# A minibinder for a clostridial baseplate protein

The target was a Baseplate J/gp47 family protein from Clostridium sp. JS66, possibly a single domain of it. The site comprised an exposed strand, the loops at either end, and a neighbouring patch of helix and loop. All structures and effects on binding described here were computational predictions, not measurements.

Target sequence: MFLNDKTIRPLTDKVEVKAPLTVSYSINLTYYISNDNLGMIERIQNEVNTAIQDFILWQKSKIGRDINPSILISNIVSAGASRADVISPIFTSLADNQVASLNTTTINYGGTIYG

Starting binder, 71 residues: VNLDGLPPTDPYIIIIDLNKDRISKRALRRAFRRAMRIAKELKRQYGAKQVNIIIRSLKGEVRKFSVELLN

In silico complex, binder last:
Amino acid sequence: MFLNDKTIRPLTDKVEVKAPLTVSYSINLTYYISNDNLGMIERIQNEVNTAIQDFILWQKSKIGRDINPSILISNIVSAGASRADVISPIFTSLADNQVASLNTTTINYGGTIYG
Amino acid sequence: VNLDGLPPTDPYIIIIDLNKDRISKRALRRAFRRAMRIAKELKRQYGAKQVNIIIRSLKGEVRKFSVELLN
């Protein structure tokens, strides 16, 4: 045999523990509350802030979780907003070795709207 | 497995490369149990709340799990 096989011949399983690579994102959005909810504006604003915090924690909780602004919008609307305009994040696919890491947030209340 | 020197993060990735061509049901069960023992140590040492487990064979078969570490 021309080659003595000195290359990798694994004798046992190999185990490795890594930290994931981070993919930075920012939140920049404006949300609106329906005129039908004028008596509840401060309560809805608080619930929106909680929903955004829940998104941030959920987004970083799983490696390879795509950054999906539609989920952020869904959380905000479920909290009582009538509309959310998200400038960032944009949809970003993550690899199996990547996790999202929040950089900055800008959350604007845009006032009330009809509907 | 030496866990010293890992950066603070959550979750951690546990990769098990099997010395087998395929991932049989028995090999998967053993590898997953080994990964869970490592995950418990990461919880103890670093406060990890979640791990992602990747189990691979020599021929490129891959199984992946995302596991929350409760209590």
């Amino acid at each position: 045999m021309f080659l003595n096989d000195k290359t990798i011949r694994p004798l046992t399983d190999k185990v490795e523990v890594k930290a994931p690579l981070t993919v930075s994102y920012s939140i920049n959005l404006t949300y609106y509350i329906s005129n039908d909810n004028l008596g509840m504006i401060e309560r809805i604003q608080n619930e929106v802030n909680t929903a955004i915090q829940d998104f941030i924690l959920w987004q970083k909780s799983k490696i390879g979780r795509d950054i999906n602004p539609s989920i952020l919008i869904s959380n905000i609307v479920s909290a009582g907003a009538s509309r959310a305009d998200v400038i960032s994040p944009i949809f970003t696919s993550l690899a199996d070795n990547q996790v999202a890491s929040l950089n900055t947030t800008t959350i604007n209340y845009g006032g009330t709207i009809y509907g | 497995v030496n866990l010293d020197g890992l950066p603070p993060t959550d979750p951690y990735i546990i990769i098990i490369d099997l010395n087998k061509d395929r991932i049989s049901k028995r090999a998967l069960r053993r590898a997953f149990r080994r990964a869970m023992r490592i995950a418990k140590e990461l919880k103890r040492q670093y406060g990890a709340k979640q791990v992602n487990i990747i189990i691979r064979s020599l021929k490129g078969e891959v199984r992946k799990f995302s596991v929350e570490l409760l209590n």

In the starting model, binder Ile13, Ile15 and Asp17 made backbone hydrogen bonds with target Lys18, Glu16 and Lys14, pairing the two proteins strand to strand. The binder's N-terminal loop and helix covered target Val15 and Val17, while its second strand lay near target Ser61 and Ile63. Each round edited the best design so far, called the reference, and was judged against it.

## The second strand and the N-terminal loop

Round 1 changed Asn52 to Asp in the binder's second strand, where the amide had packed against target Ile63. The variant was predicted to be less able to bind. Its position on the target was uncertain, but placing a charge beside a hydrophobic side chain may have been costly in this setting.

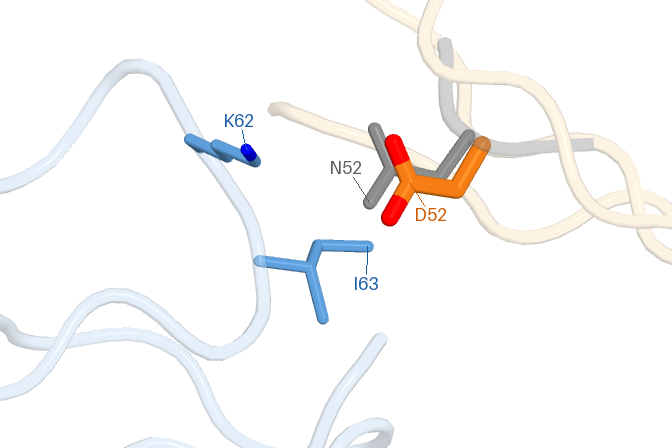
Asn52 to Asp near target Lys62 and Ile63, with the old side chain gray, the new one orange and target residues blue. Throughout, dashed lines are the polar contacts of just the one model drawn; some don't hold up in repeat predictions, and the text doesn't count them.

Round 2 combined Val1 to Thr with Ile15 to Leu. Val1 had touched target Val15, while Ile15 had paired with target Glu16 and rested against Lys18. Modelled with the target, the variant seemed about as good a binder, and the reference stayed. No reliable placement emerged to show what these roughly size-preserving edits did.

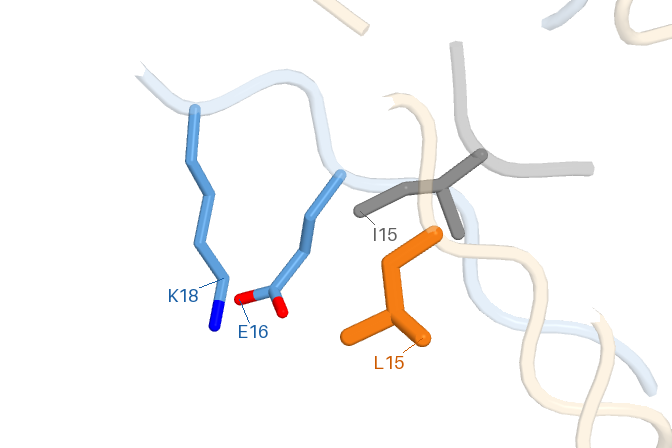
Ile15 to Leu beside target Glu16 and Lys18.

Round 3 made Leu6 to Gln in the N-terminal loop and Ser66 to Gly in the third strand. Leu6 had covered target Val17, and Ser66 had only grazed target Lys62. Predicted affinity trailed that of the reference. The complex could not be modelled with confidence. Either a lost hydrophobic contact or a strand loosened by glycine could have been responsible.

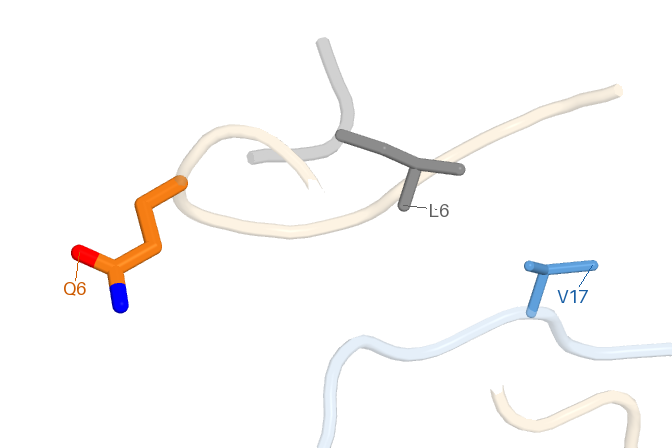
Leu6 to Gln near target Val17, with the variant laid onto the earlier pose.

Round 4 changed Gln50 to His, replacing a second-strand residue that had hydrogen bonded to the backbone of target Ser61. Affinity was gained in the prediction, and the variant became the reference. His50 packed against Ser61 instead, and binder Tyr12 lost contact with target Val17. The ring may have fitted this surface better, though the contacts offered no clear explanation.

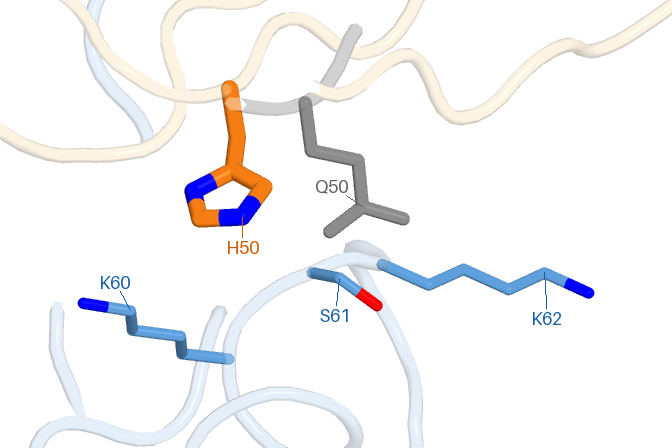
Gln50 to His beside target Lys60, Ser61 and Lys62.

## Around target Val17, Pro20 and Ile63

Round 5 combined Ile13 to Asn with Ile54 to Lys. Ile13, in the first strand, had paired with target Lys18 and packed against it, Pro20 and Ile63. Ile54, in the second, had just reached Ile63. The variant was expected to be far less able to bind, and had no dependable binding orientation. Both edits put polar groups near a hydrophobic patch, so either could have done the damage.

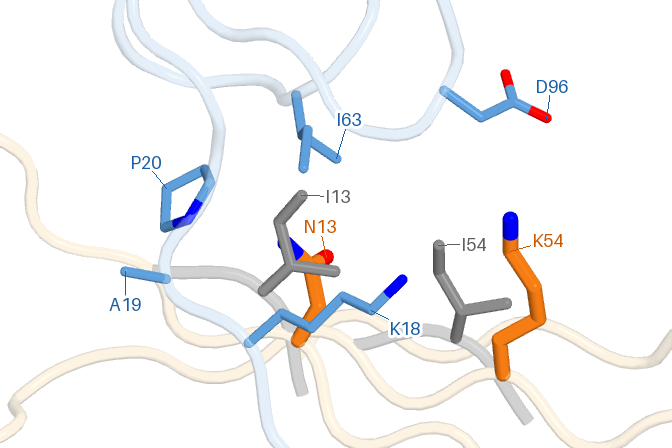
Ile13 to Asn and Ile54 to Lys near target Lys18, Pro20 and Ile63.

Round 6 made Leu6 to Glu and Arg30 to Gln. Leu6 had lain on target Val17, whereas Arg30, in the helix, had no consistent target contact. The modelled variant appeared to be a much weaker binder and could not be placed reliably. A carboxylate is a poor cover for valine, which made position 6 the likelier cause, although the two edits were not separated.

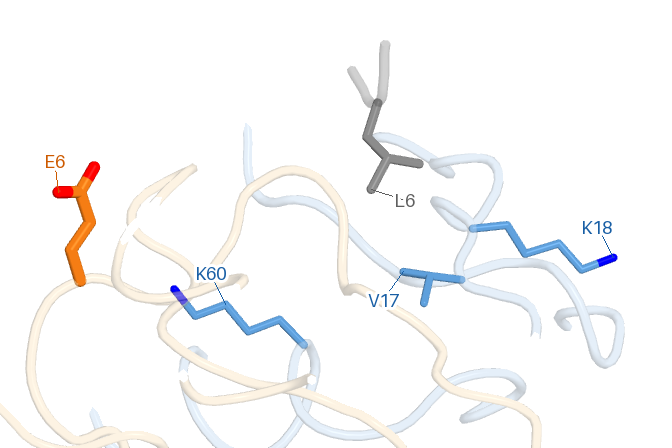
Leu6 to Glu near target Val17, Lys18 and Lys60, with the variant laid onto the earlier pose.

Round 7 changed Ile13 to His alone, at the position touching target Lys18, Pro20 and Ile63. Computed affinity fell far short of the reference, and the arrangement of the complex was uncertain. This time the loss belonged to position 13. A flat, polar ring probably could not replace isoleucine, whose branched hydrocarbon both favors a strand and suits a nonpolar patch.

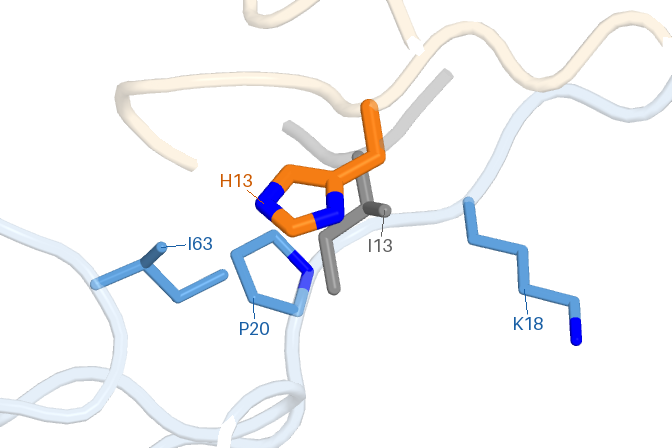
Ile13 to His among target Lys18, Pro20 and Ile63.

Round 8 combined Leu42 to Phe with Ile54 to Leu. Leu42 had reached from the helix to target Val17, and Ile54 had lightly touched target Ile63. Much of the predicted affinity was lost, and no trustworthy pose remained. Both replacements were hydrophobic, so shape was the more plausible problem, whether from a crowding ring or from altered branching in the strand.

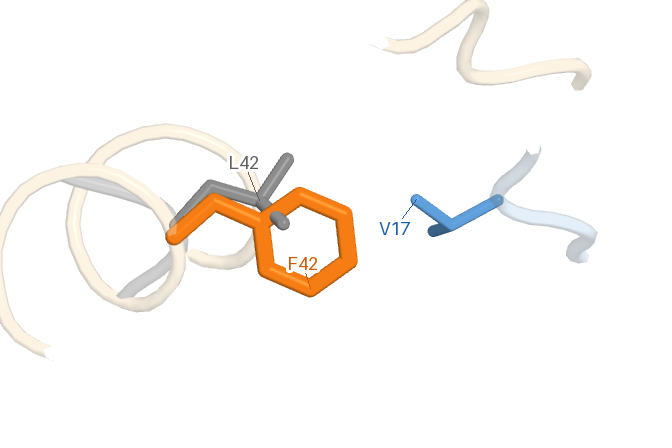
Leu42 to Phe near target Val17, with the variant laid onto the earlier pose.

## The margins of the site

Round 9 changed Ser66 to Glu, where the short serine had skimmed target Ser61 and Lys62. The variant was thought to be about as able to bind, and was not kept. Glu66 packed against target Lys62 and formed salt bridges with it and Arg65. Charge pairs at a surface often repay little more than the cost of displacing water, which may have applied here.

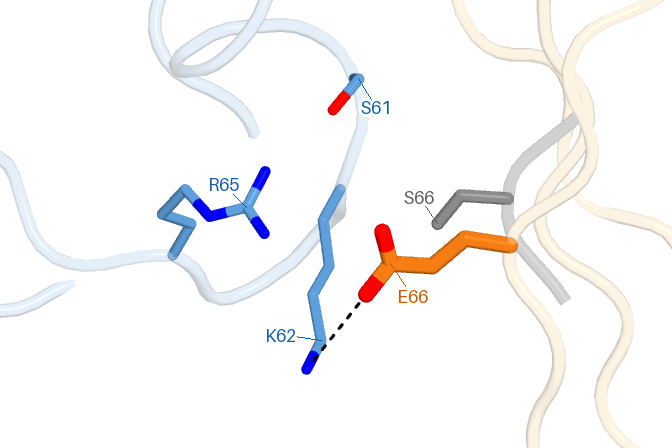
Ser66 to Glu near target Ser61, Lys62 and Arg65.

Round 10 changed Leu42 to Ser, shortening the helix residue that had touched target Val17. In the model it seemed no different as a binder, so Leu42 stayed. Ser42 made no lasting contact and the binder shifted. Val1, Leu3 and Pro7 lost their target contacts, while Tyr12 met target Val17 and His50 engaged target Lys62 and the Ile63 backbone. These gains perhaps offset the losses.

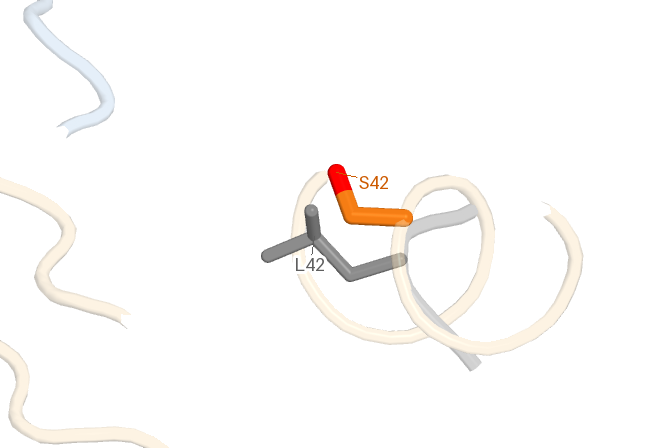
Leu42 to Ser, with the old binder laid onto the new pose and no target residue close enough to draw.

Round 11 changed Asp17 to His, at a first-strand position whose backbone had bonded to target Lys14. Predicted affinity roughly equalled that of the reference, which was retained. His17 kept the backbone bond, packed on Lys14 and hydrogen bonded to target Glu16. Elsewhere, binder Asp21 and Leu58 engaged target Arg9, and binder Ile16 left target Val15. The backbone pairing probably mattered more than the side chain.

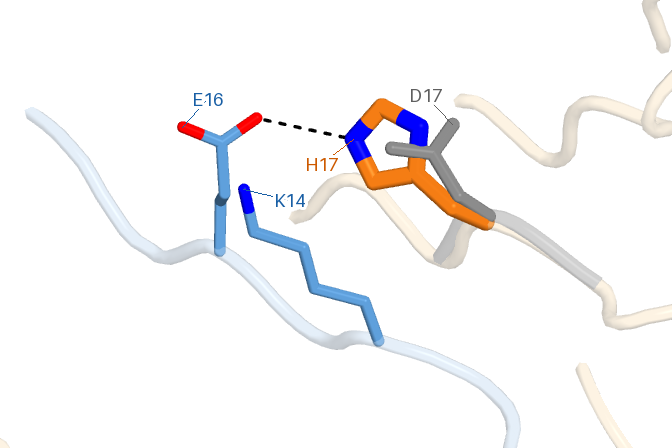
Asp17 to His beside target Lys14 and Glu16, with the old binder laid onto the new pose.

Round 12 changed Asn52 to Ser. In the current reference, Asn52 had bonded to the backbone of target Ser61 and Ile63 and packed on Lys62 and Ile63. Computed affinity was neither clearly gained nor lost, and Asn52 stayed. Serine kept only the Ile63 packing, while the binder's contacts with target Arg9 appeared again. The amide's hydrogen bonds were apparently dispensable.

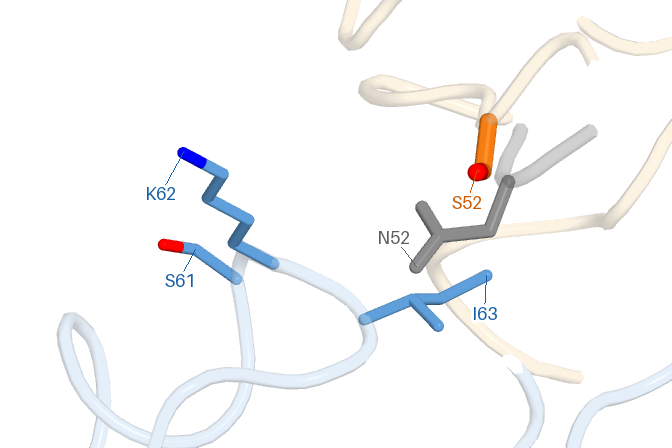
Asn52 to Ser beside target Ser61, Lys62 and Ile63.

Round 13 changed Ser66 to Tyr, again at the fringe of target Ser61 and Lys62. The variant was expected to bind about as well, and was set aside. Tyr66 packed against Ser61 and hydrogen bonded to it, and contacts with target Arg9 and Pro10 formed elsewhere. With serine, glutamate and tyrosine performing alike, position 66 seemed to contribute little.

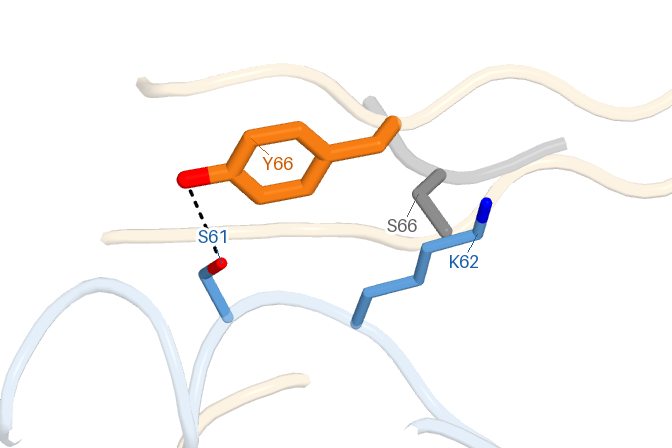
Ser66 to Tyr near target Ser61 and Lys62.

## Along the first strand

Round 14 changed Pro11 to Asn at the start of the first strand, where proline had touched target Val99. The modelled variant appeared to be a stronger binder and, carrying Asn11 and His50, became the reference. Asn11 packed against target Pro20 and Ile63 and hydrogen bonded to the backbone of target Lys60, which proline's side chain cannot do. This bond, or a less constrained backbone, plausibly outweighed losses that included the contact between binder Ile13 and target Ile63. The Arg9 contacts also appeared, but had brought no evident benefit in earlier variants.

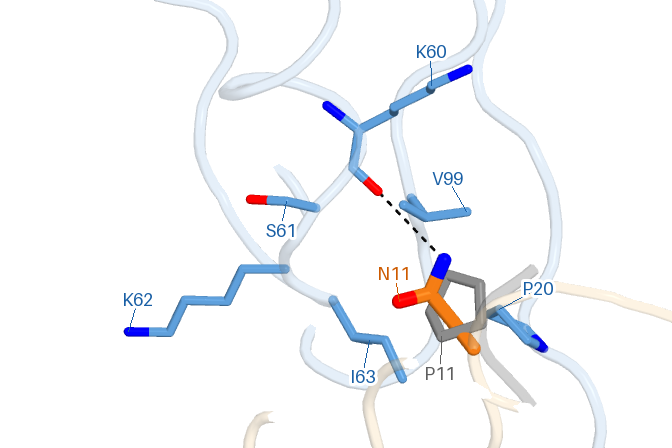
Pro11 to Asn among target Pro20, Lys60, Ile63 and Val99.

Round 15 changed Ile13 to Tyr. Ile13 had by then been packing on target Pro20 and Asn97 while still pairing with Lys18. Predicted affinity trailed that of the reference. Tyrosine kept these contacts and added packing on target Lys18 and Ala19. Binder Asp10 formed a salt bridge with target Lys60, but binder Asp17 came close to the like-charged target Glu16. The larger ring may have strained the strand's fit despite touching more of the target.

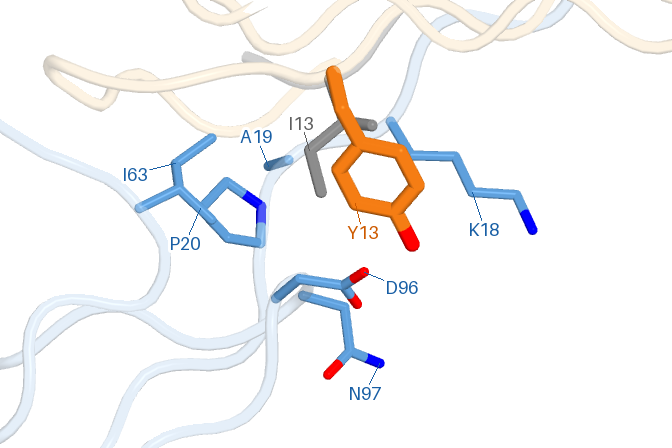
Ile13 to Tyr among target Lys18, Ala19, Pro20 and Asn97.

Round 16 changed Leu18 to Val just beyond the strand, where leucine had rested on target Asp13. Affinity was essentially unchanged in the prediction, and Leu18 stayed. Valine made the same contact, suggesting that the extra length was unnecessary.

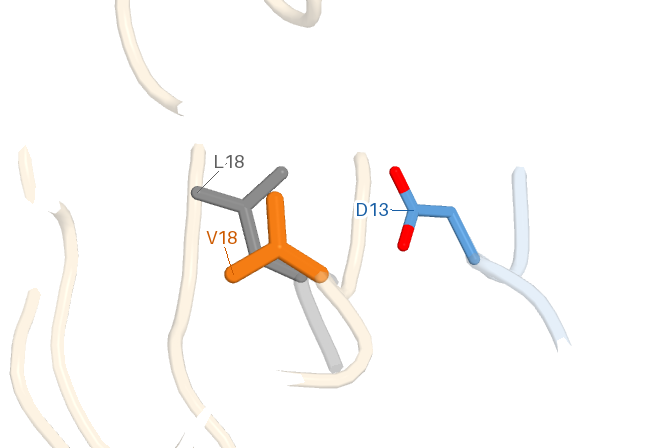
Leu18 to Val beside target Asp13.

Round 17 made Ile15 to Leu on its own, at the position paired with target Glu16. The variant was thought to be just as able to bind, and was not adopted. Leucine preserved the pairing and added packing on target Glu16 and Lys18. As at position 17, the backbone probably did most of the work.

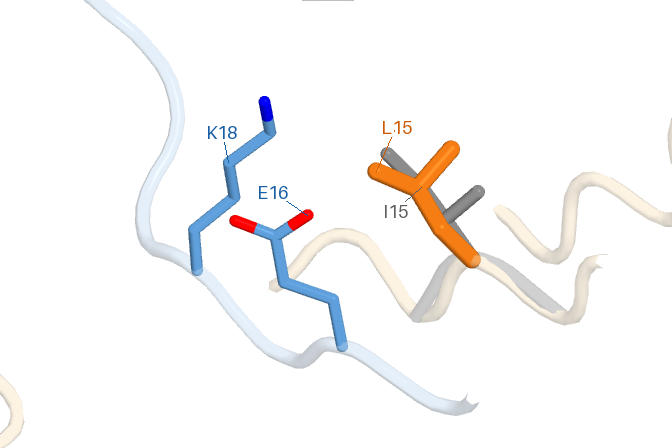
Ile15 to Leu next to target Glu16 and Lys18.

## The second strand and the helix

Round 18 combined His50 to Gln, restoring the starting residue, with Asn52 to Asp. His50 had been only brushing target Ser61, while Asn52 had packed on target Ile63 and bonded to the backbone of target Asp96. In the model the variant was a far stronger binder, and it became the reference. Gln50 lay loosely near target Ser61, Lys62 and Ile63, Asp52 packed on Ile63, and binder Ile13 regained its Ile63 contact.

These modest changes did not explain so large a gain, and neither edit could be credited alone. However, the sequence differed from the unfavorable round 1 variant only by Asn11. The value of Gln50 with Asp52 therefore appeared to depend on position 11, which met the same target Ile63.

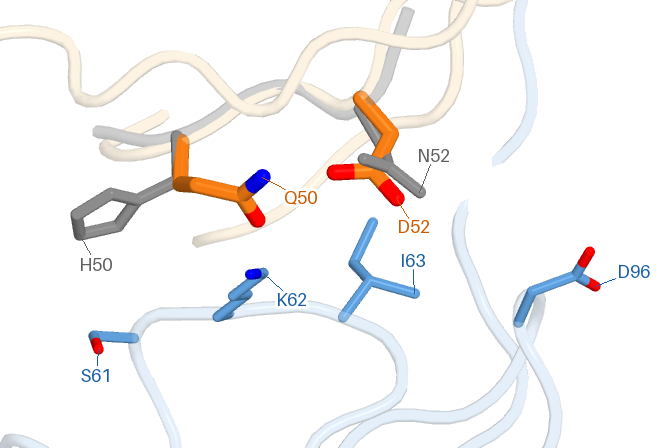
His50 to Gln and Asn52 to Asp near target Ser61, Lys62, Ile63 and Asp96.

Round 19 changed Lys25 to Arg, at a helix position with no persistent target contact. Computed affinity about equalled that of the reference, which stayed. Arginine kept the charge and likewise made no stable contact, so little change was to be expected.

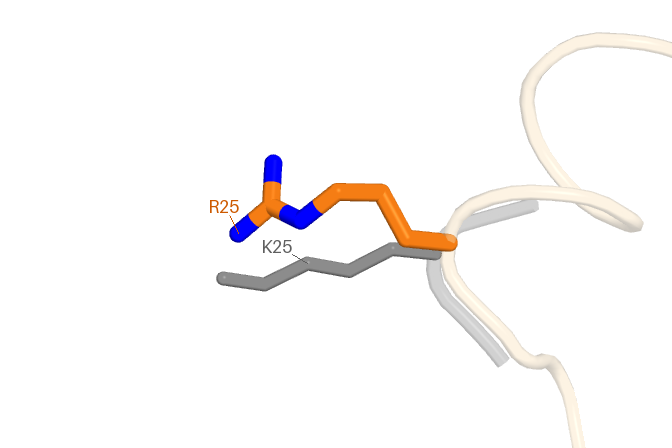
Lys25 to Arg, with no target residue near enough to draw.

## The whole interface

The best design came from round 18 and differed from the start by Pro11 to Asn and Asn52 to Asp. It was predicted to bind far better than the starting binder, with a confidently modelled interface.

Final binder: VNLDGLPPTDNYIIIIDLNKDRISKRALRRAFRRAMRIAKELKRQYGAKQVDIIIRSLKGEVRKFSVELLN

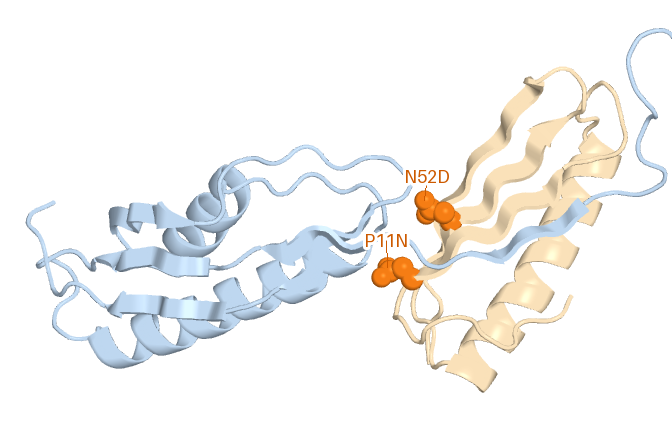
The final complex, with the target pale blue, the binder pale orange and side chains that differ from the start as orange spheres.

The predictions favored a binder strand paired with target Lys14, Glu16 and Lys18. Binder positions 15 and 17 tolerated other side chains, but position 13 preferred a branched hydrophobic isoleucine against target Pro20 and Ile63. Nearby, the best combination was Asn11, bonding to the target Lys60 backbone, with Gln50 and Asp52. Hydrophobic binder residues, including Leu3, Leu6 and Leu42, covered target Val17, although Leu42 could be spared. Binder Asp10, Asp21 and Lys64 formed salt bridges with target Lys60, Arg9 and Asp96, but their individual worth was untested.

The predictions argued against rings at binder position 13, and against Asp52 while Pro11 remained. Polar residues at 6, Asn13, Phe42, replacements of Ile54 and Gly66 were also suspect, though each was tried only alongside another edit. Extra contacts at binder positions 15, 17 and 66 brought no predicted gain, so the models favored refining the fit around target Pro20, Lys60 and Ile63, with the neighbouring binder residues chosen together.